The target is a bacterial mRNA interferase.

Target sequence: MKIGDVYLVEIPTDGGHEQAGLRPALIVQSEEKINELPTVLIVPLTSKTKATIFPFTFLIEPNQSNNLSSSSVALVFQLRAIDKRRLKHKIGKLEKRMILHMKQILKEIMELNTK

Starting binder sequence: SMEREMRQLINFLQFFTKFMDIYFAYPDKAEKKRALEEVAKEVEAADLRPKQKRLAKKIIKAAIAN

Predicted complex (target, then binder):
């Protein structure tokens, strides 16, 4: 399990408009400390491509590397820790360029929290 | 303190989640506007940094216009 891996994840609803279900998500951190903990940091994906109007998001088109079934939007602002048992299986992996883009967005979020 | 910084970060990320949920939950433009105006009030009262509040208000305003 490495940063930028795409997994199917069981994400619970928070009382929103959709039922709980399996969704693709990006692994943000896969360091040894994460393997010692029961949780992992993830960024959920949505097929609602209009989500790109929100900051801290980016579009991912399906390709042979990521194996996504449709255009997806990474919701970096929904970075969350989940129980590792909710990770069902790996679907694919983002390209290095997109991993670097996700990291830059994470830096922007953190900079707004420090100034 | 570190605890307040973590709380502010959590509040900031939770705002975007709530904002997105409302944006997609209300197909009617007038209902969406009213719901987003309530979120804007919550942002004003929330424990957020000034830059976080300014960004949140800016994107709410843009979403109401669209």
């Amino acid at each position: 399990m490495k940063i930028g891996d795409v997994y199917l994840v069981e994400i619970p609803t928070d009382g929103g408009h959709e039922q709980a279900g399996l969704r693709p998500a990006l692994i943000v951190q896969s360091e040894e400390k994460i393997n010692e903990l029961p949780t992992v940091l993830i960024v959920p994906l949505t097929s609602k491509t209009k989500a790109t109007i929100f900051p801290f998001t980016f579009l991912i088109e399906p390709n042979q590397s990521n194996n996504l079934s449709s255009s997806s939007v990474a919701l970096v602002f929904q970075l969350r820790a989940i129980d590792k048992r909710r990770l069902k299986h790996k679907i694919g992996k983002l390209e290095k360029r997109m991993i670097l883009h996700m990291k830059q967005i994470l830096k922007e979020i953190m900079e707004l929290n420090t100034k | 303190s570190m605890e307040r910084e973590m709380r502010q970060l959590i509040n900031f990320l939770q705002f975007f989640t709530k904002f997105m949920d409302i944006y997609f939950a209300y197909p009617d433009k007038a209902e969406k506007k009213r719901a987003l105006e309530e979120v804007a009030k919550e942002v004003e009262a929330a424990d957020l940094r000034p830059k976080q509040k300014r960004l949140a208000k800016k994107i709410i305003k843009a979403a109401i216009a669209n």

All structures and effects on binding described here are computed predictions, not laboratory measurements.

## Candidate 1: L13V+M20N

Both changes lie on binder helix 1, where L13 rests against target F77 and I109, and M20 against target F54, L75 and F77. Built from the starting design, the first incumbent, this variant is predicted to be the weaker binder. It has no reliable placement on the target. Shortening one hydrophobic side chain and making another polar probably leaves this nonpolar surface poorly covered.

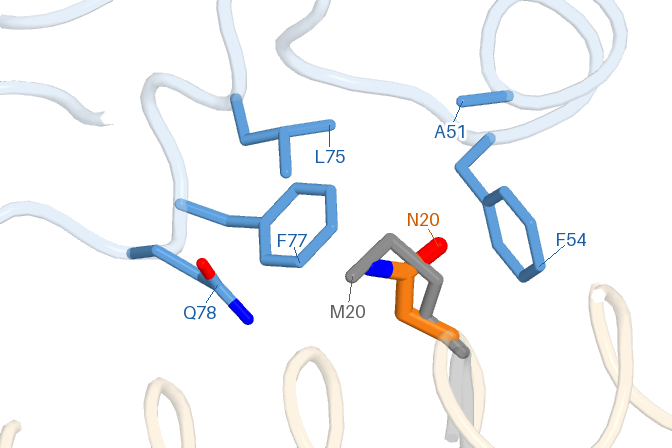
M20N, laid onto the earlier design's pose, with the old side chain in gray, the new one in orange and target A51, F54, L75, F77 and Q78 in blue. Throughout, dashed lines are the polar contacts of just the one model drawn; a bond that most other predictions lack is treated as absent in the text.

## Candidate 2: F12Y+Y23V

On binder helix 1, F12 touches target F56 and L112, and Y23 touches target I53 and F54. Following F12Y+Y23V, the binder is expected to bind about as strongly as before, so the incumbent stays. Y12 keeps both partners, while V23 reaches only F54. Binder Q52 and L55 also lose nonpolar contact with target L112 and F56, respectively. The added hydroxyl and the smaller side chain appear tolerable, at least together.

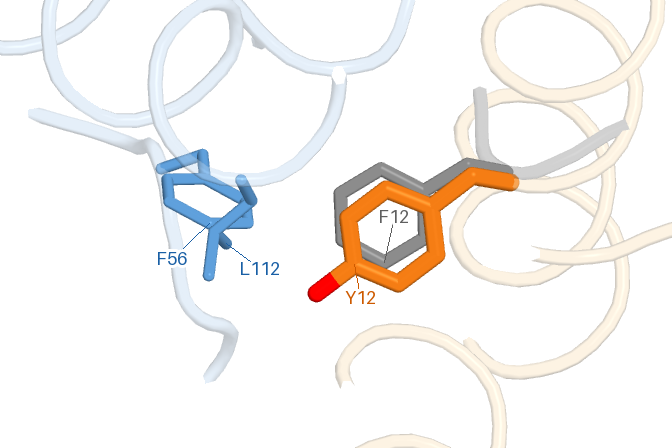
F12Y beside target F56 and L112.

## Candidate 3: L13K+F24Y

Binder L13 contacts target F77 and I109, while F24, farther along helix 1, lies against target K48, K50 and A51. In silico, the variant's affinity declines sharply relative to the incumbent. Its bound position is uncertain. Placing a charged lysine against two hydrophobic residues is the likelier cause, although F24Y is not tested separately.

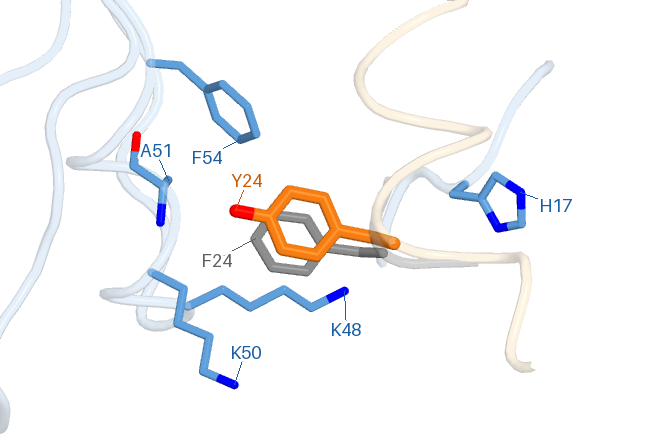
F24Y with target H17, K48, K50, A51 and F54.

## Candidate 4: L9Y

L9, on binder helix 1, sits against target M110 and N113, and its backbone hydrogen-bonds to N113. Set against the incumbent, the L9Y variant is modelled as the weaker binder. No dependable complex emerges, so contacts cannot explain the loss. A rigid aromatic ring may suit this spot less well than leucine does.

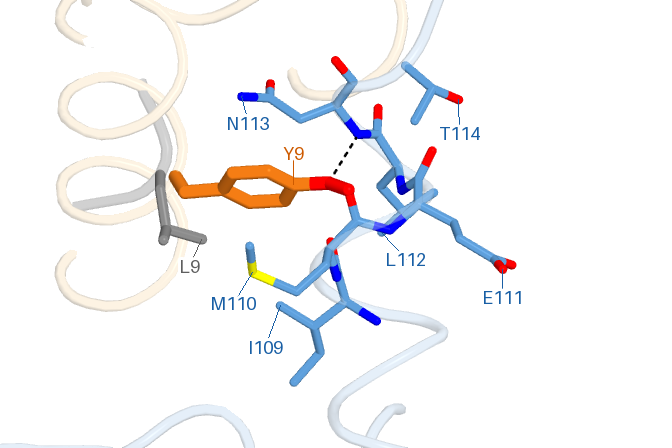
L9Y among target I109, M110, E111, L112, N113 and T114.

## Candidate 5: R49H

R49, in a binder loop, touches target N113 and T114 and hydrogen-bonds to the N113 backbone. Following R49H, predicted binding is about as strong as before, and the change is not kept. H49 retains only a contact with N113, without the hydrogen bond, and several helix 1 contacts rearrange. This suggests that the arginine's bond contributes little.

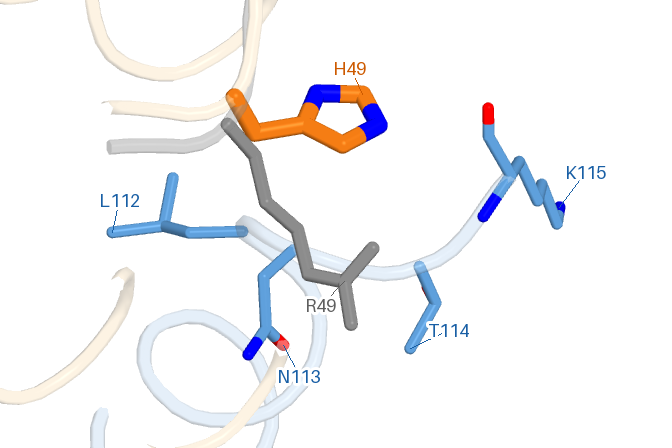
R49H near target L112, N113, T114 and K115.

## Candidate 6: Q52M

Q52, on binder helix 3, leans on target L112 and hydrogen-bonds to target N113. The computed affinity of the Q52M variant improves greatly, making it the new incumbent.

M52 gives up the hydrogen bond and stays against L112. Elsewhere, binder L9 gains target L112, F16 gains target F54, and K51 bonds to the target T114 backbone, while the L9 bond to N113 and the F19 contact with F54 disappear. Methionine probably offers L112 a better hydrophobic partner without the cost of stripping water from an amide.

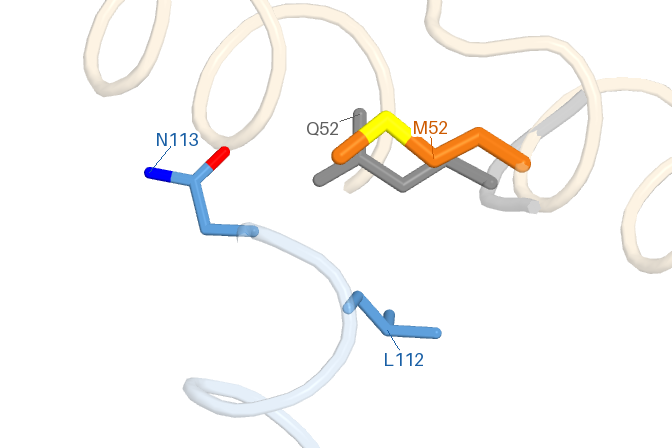
Q52M next to target L112 and N113.

## Candidate 7: M20R

M20 projects from binder helix 1 onto target F54, L75 and F77. Built from the incumbent, which now carries M52, the M20R variant is predicted to be by far the weaker binder. It cannot be placed with confidence. Arginine is long and flexible like methionine, but its charge is probably costly in this hydrophobic cluster, a reading consistent with the polar M20N in candidate 1.

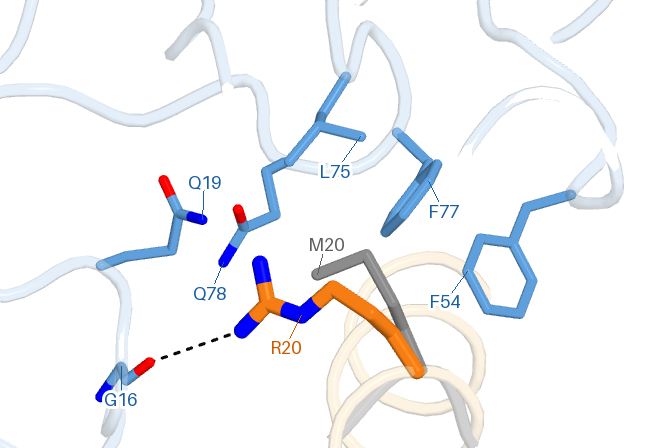
M20R with target G16, Q19, F54, L75, F77 and Q78.

## Candidate 8: F16Y+R49F

F16, on binder helix 1, nestles among target F54, P55, F56 and F77, and loop residue R49 meets target N113 and T114. Following F16Y+R49F, the binder is expected to bind much more weakly.

Y16 keeps those neighbours and adds a hydrogen bond to the P55 backbone. F49 touches only N113, and binder K51 loses its contacts with target L112 and T114. Since position 49 accepts histidine, the hydroxyl in a nonpolar pocket is a plausible culprit, but R49F may contribute too.

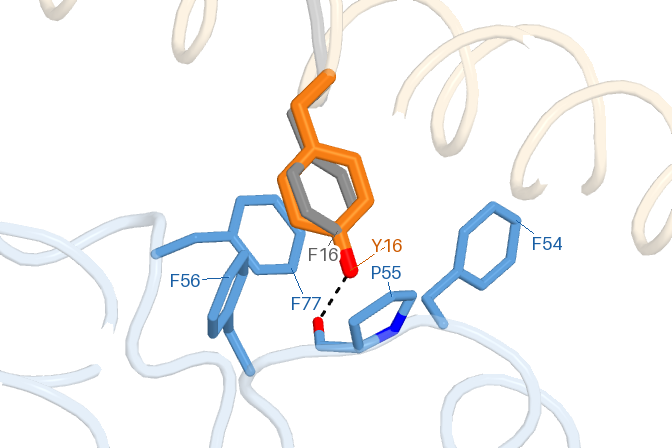
F16Y among target F54, P55, F56 and F77.

## Candidate 9: E5R+R49M

E5, early in binder helix 1, hydrogen-bonds through its backbone to target N113. Binder R49 bonds to the N113 backbone and also touches target T114. In silico, the variant's affinity is on par with the incumbent, which stays. R5 lies against N113 and bonds to its backbone, while M49 touches N113 and T114 without a bond. One arginine may substitute for the other, or these bonds may simply matter little.

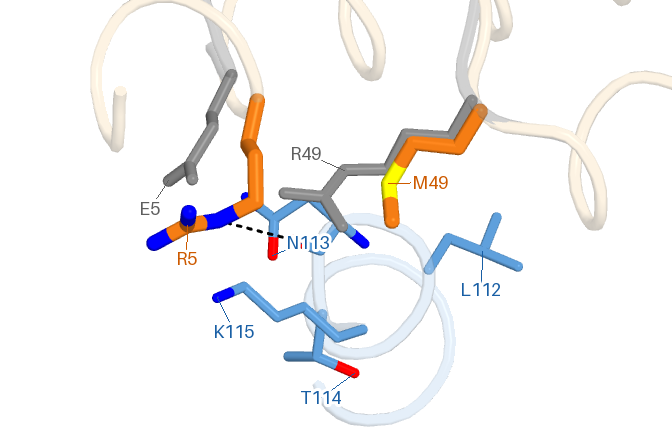
E5R+R49M near target L112, N113, T114 and K115.

## Candidate 10: F15I+M52Q

F15, on binder helix 1, has no lasting contact with the target, while M52, on helix 3, covers target L112. Compared with the incumbent, the F15I+M52Q variant is modelled as the weaker binder.

I15 likewise makes no consistent contact. Q52 still touches L112 and hydrogen-bonds to its backbone and to N113, but binder L9 loses L112 and K51 loses its bond to T114. Although an effect of F15I cannot be excluded, this agrees with candidate 6: hydrophobic contact seems worth more here than hydrogen bonds.

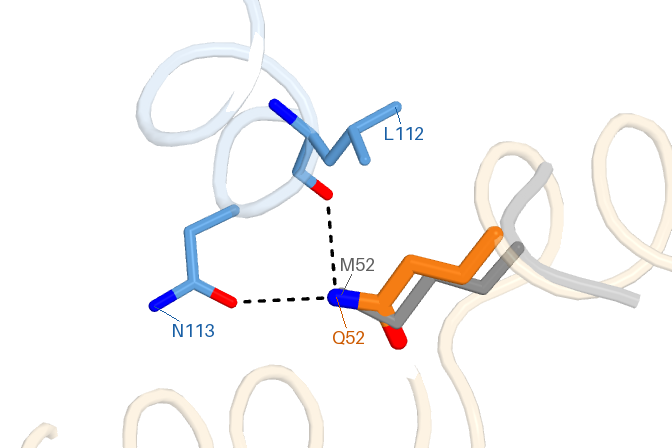
M52Q beside target L112 and N113.

## Candidate 11: E5R+F16L

On binder helix 1, the E5 backbone bonds to target N113, and F16 contacts target F54, P55, F56 and F77. Following E5R+F16L, the binder is predicted to bind more strongly, and both changes pass into the incumbent.

R5 only grazes target N113, T114 and K115. L16 keeps P55, F56 and F77, while binder F19 takes up contact with F54 and R49 gains a bond to the target L112 backbone. Leucine may fit among the target's rings more easily than phenylalanine. The level result with E5R in candidate 9 also points toward F16L, but neither change is tested alone.

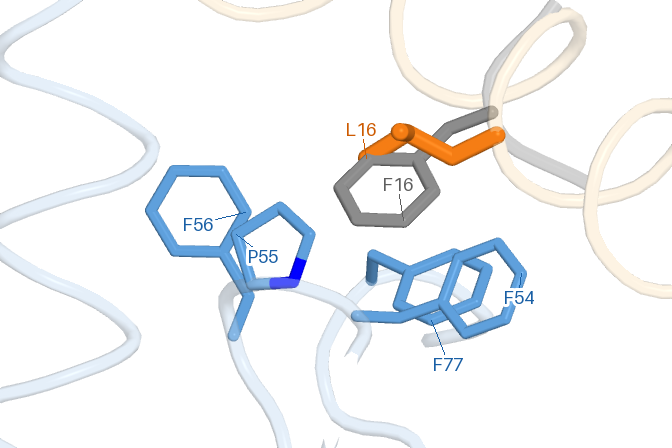
F16L with target F54, P55, F56 and F77.

## Candidate 12: L13I+F24D

Binder L13 meets target F77 and I109, and F24, on the same helix, covers target K48, K50 and A51. The variant's computed affinity falls far below the incumbent's. The complex is too uncertain to read contacts from. Isoleucine branches close to the backbone and may fit poorly, while aspartate removes a broad nonpolar surface and is unfavorable in helices. Either could account for the drop.

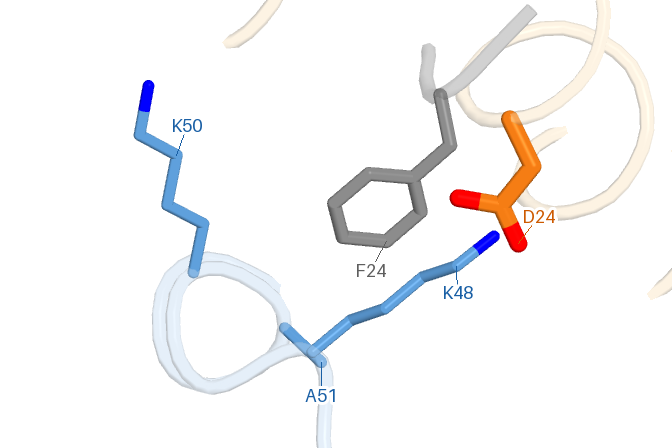
F24D near target K48, K50 and A51.

## Candidate 13: F24E

Here binder F24, whose ring lies along target K48, K50 and A51, changes alone. Made from the incumbent, the F24E variant is predicted to be the weaker binder. E24 touches K48 and forms a salt bridge with it, but loses K50 and A51. The charge pair, probably exposed to water, apparently cannot replace a ring resting on alanine and the lysines' hydrocarbon stems.

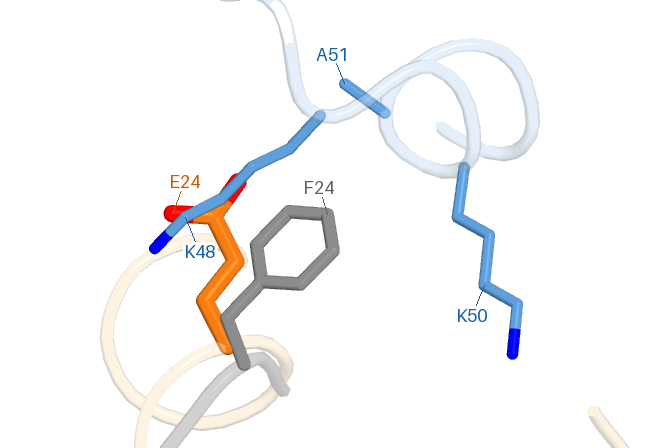
F24E beside target K48, K50 and A51.

## Candidate 14: F19I+A62K

F19, on binder helix 1, touches target F54, whereas A62, on helix 3, has no regular partner on the target. Following F19I+A62K, the binder is expected to bind more strongly, and it becomes the incumbent.

I19 keeps F54, and K62 reaches target I53, lying against it and hydrogen-bonding to its backbone. Binder F12 and M20 gain target F56 and A51, respectively, while L16 loses P55. The long lysine plausibly extends the interface, though its share cannot be separated from that of F19I.

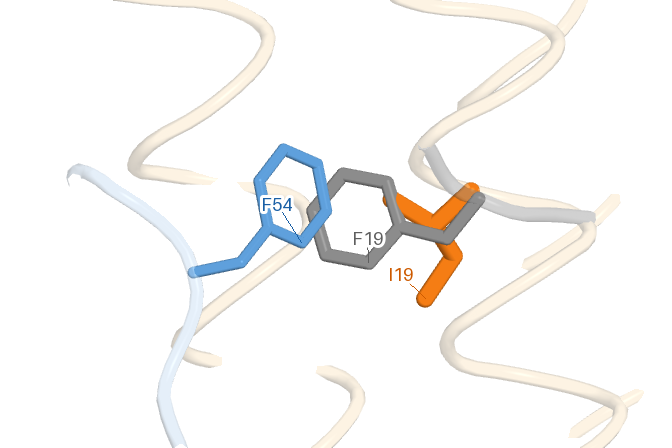
F19I next to target F54.

## Candidate 15: L9Y+F12V

On binder helix 1, L9 now contacts target I109, M110, L112 and N113, and F12 spans target F56 and L112. In silico, the variant's affinity declines relative to the incumbent. Y9 keeps the same partners, but V12 loses F56 and scarcely reaches L112, and binder L13 loses target F77. Valine is probably too short to fill the ring's place, and candidate 4 suggests that L9Y carries a cost of its own.

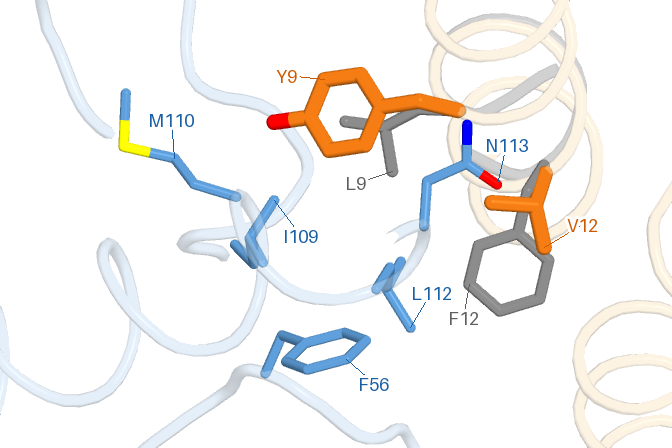
L9Y+F12V with target F56, I109, M110, L112 and N113.

## Candidate 16: L16H+F24N

Binder L16 sits against target F56 and F77, and F24 against target K48, K50 and A51. With both helix 1 residues replaced, the variant is modelled as a weaker binder than the incumbent.

H16 touches target F54, P55 and F77 and bonds to the P55 backbone, but loses F56. N24 merely brushes K48, and binder I19 and M20 lose F54 and A51, respectively. Both changes put polar groups on largely nonpolar surfaces, and, as with Y16, the bond to P55 does not appear to compensate.

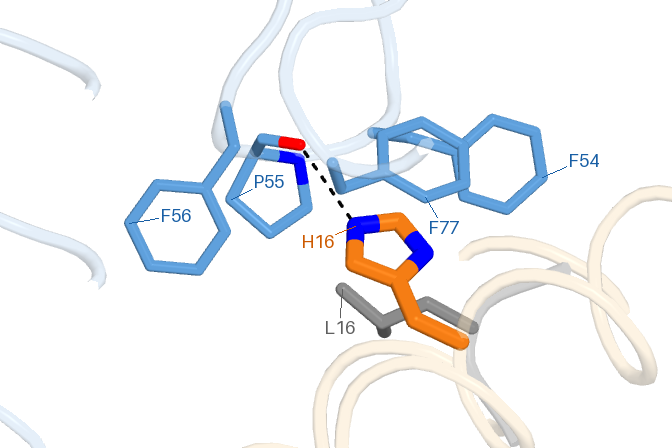
L16H among target F54, P55, F56 and F77.

## Candidate 17: I19M

I19, on binder helix 1, contacts only target F54. Following I19M, predicted binding is about as strong as before, so the incumbent keeps isoleucine. M19 touches the same ring, while binder F12 loses target F56. Position 19 seems to accept hydrophobic side chains of different shapes.

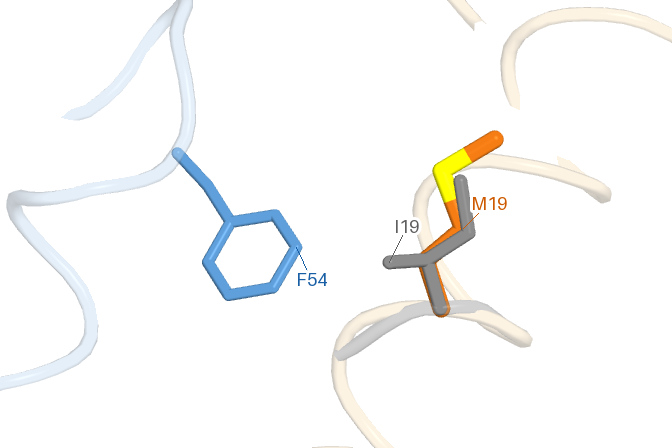
I19M beside target F54.

## Candidate 18: I59L+K62R

On binder helix 3, I59 rests on target F54 and P55, and K62 touches target I53 and bonds to its backbone. The variant's computed affinity is on par with the incumbent, and neither change is kept. L59 and R62 reproduce those contacts, and binder L16 regains P55. These conservative changes probably preserve the chemistry that each site uses.

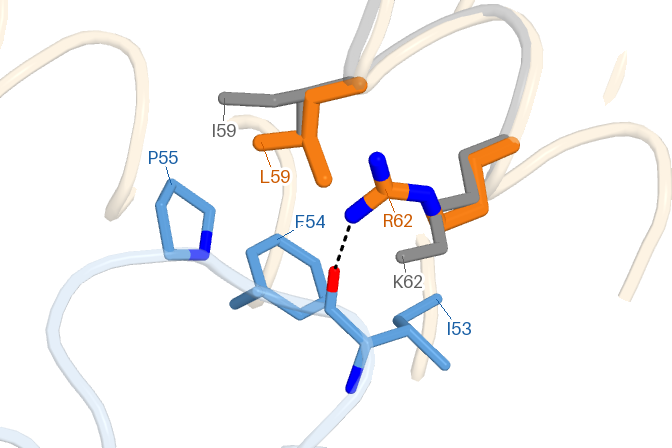
I59L+K62R with target I53, F54 and P55.

## The resulting design

The best design overall is candidate 14, which carries E5R+F16L+F19I+Q52M+A62K. It is predicted to bind far more strongly than the starting design, and its interface is modelled with confidence.

Final binder sequence: SMERRMRQLINFLQFLTKIMDIYFAYPDKAEKKRALEEVAKEVEAADLRPKMKRLAKKIIKKAIAN

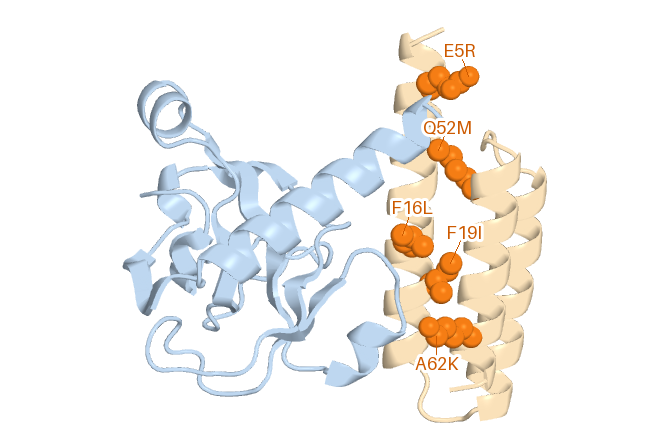
The whole final complex, with the target in pale blue, the binder in pale orange and side chains that differ from the start as orange spheres.

## What this target wants from a binder

The predictions favor a continuous hydrophobic face over target F54, F56, L75, F77, I109 and L112. Binder helix 1 supplies most of it, with leucines at 9, 13 and 16, methionine at 20, and aromatic rings at 12 and 24. On helix 3, methionine at 52 against target L112 gives the clearest predicted gain from a single change.

Other binder positions allow more freedom. Isoleucine or methionine serves at 19, isoleucine or leucine at 59, and lysine or arginine at 62 reaches the target I53 backbone. Positions 5, 23 and 49 also appear to tolerate some variation.

The predictions disfavor arginine at 20, glutamate at 24, tyrosine at 9 and glutamine at 52. Paired changes argue, less directly, against charged or beta-branched residues at 13, polar groups at 16 and a small side chain at 12. On this target, the modelled binders generally do better keeping a well-fitted nonpolar contact than trading it for a hydrogen bond or a salt bridge.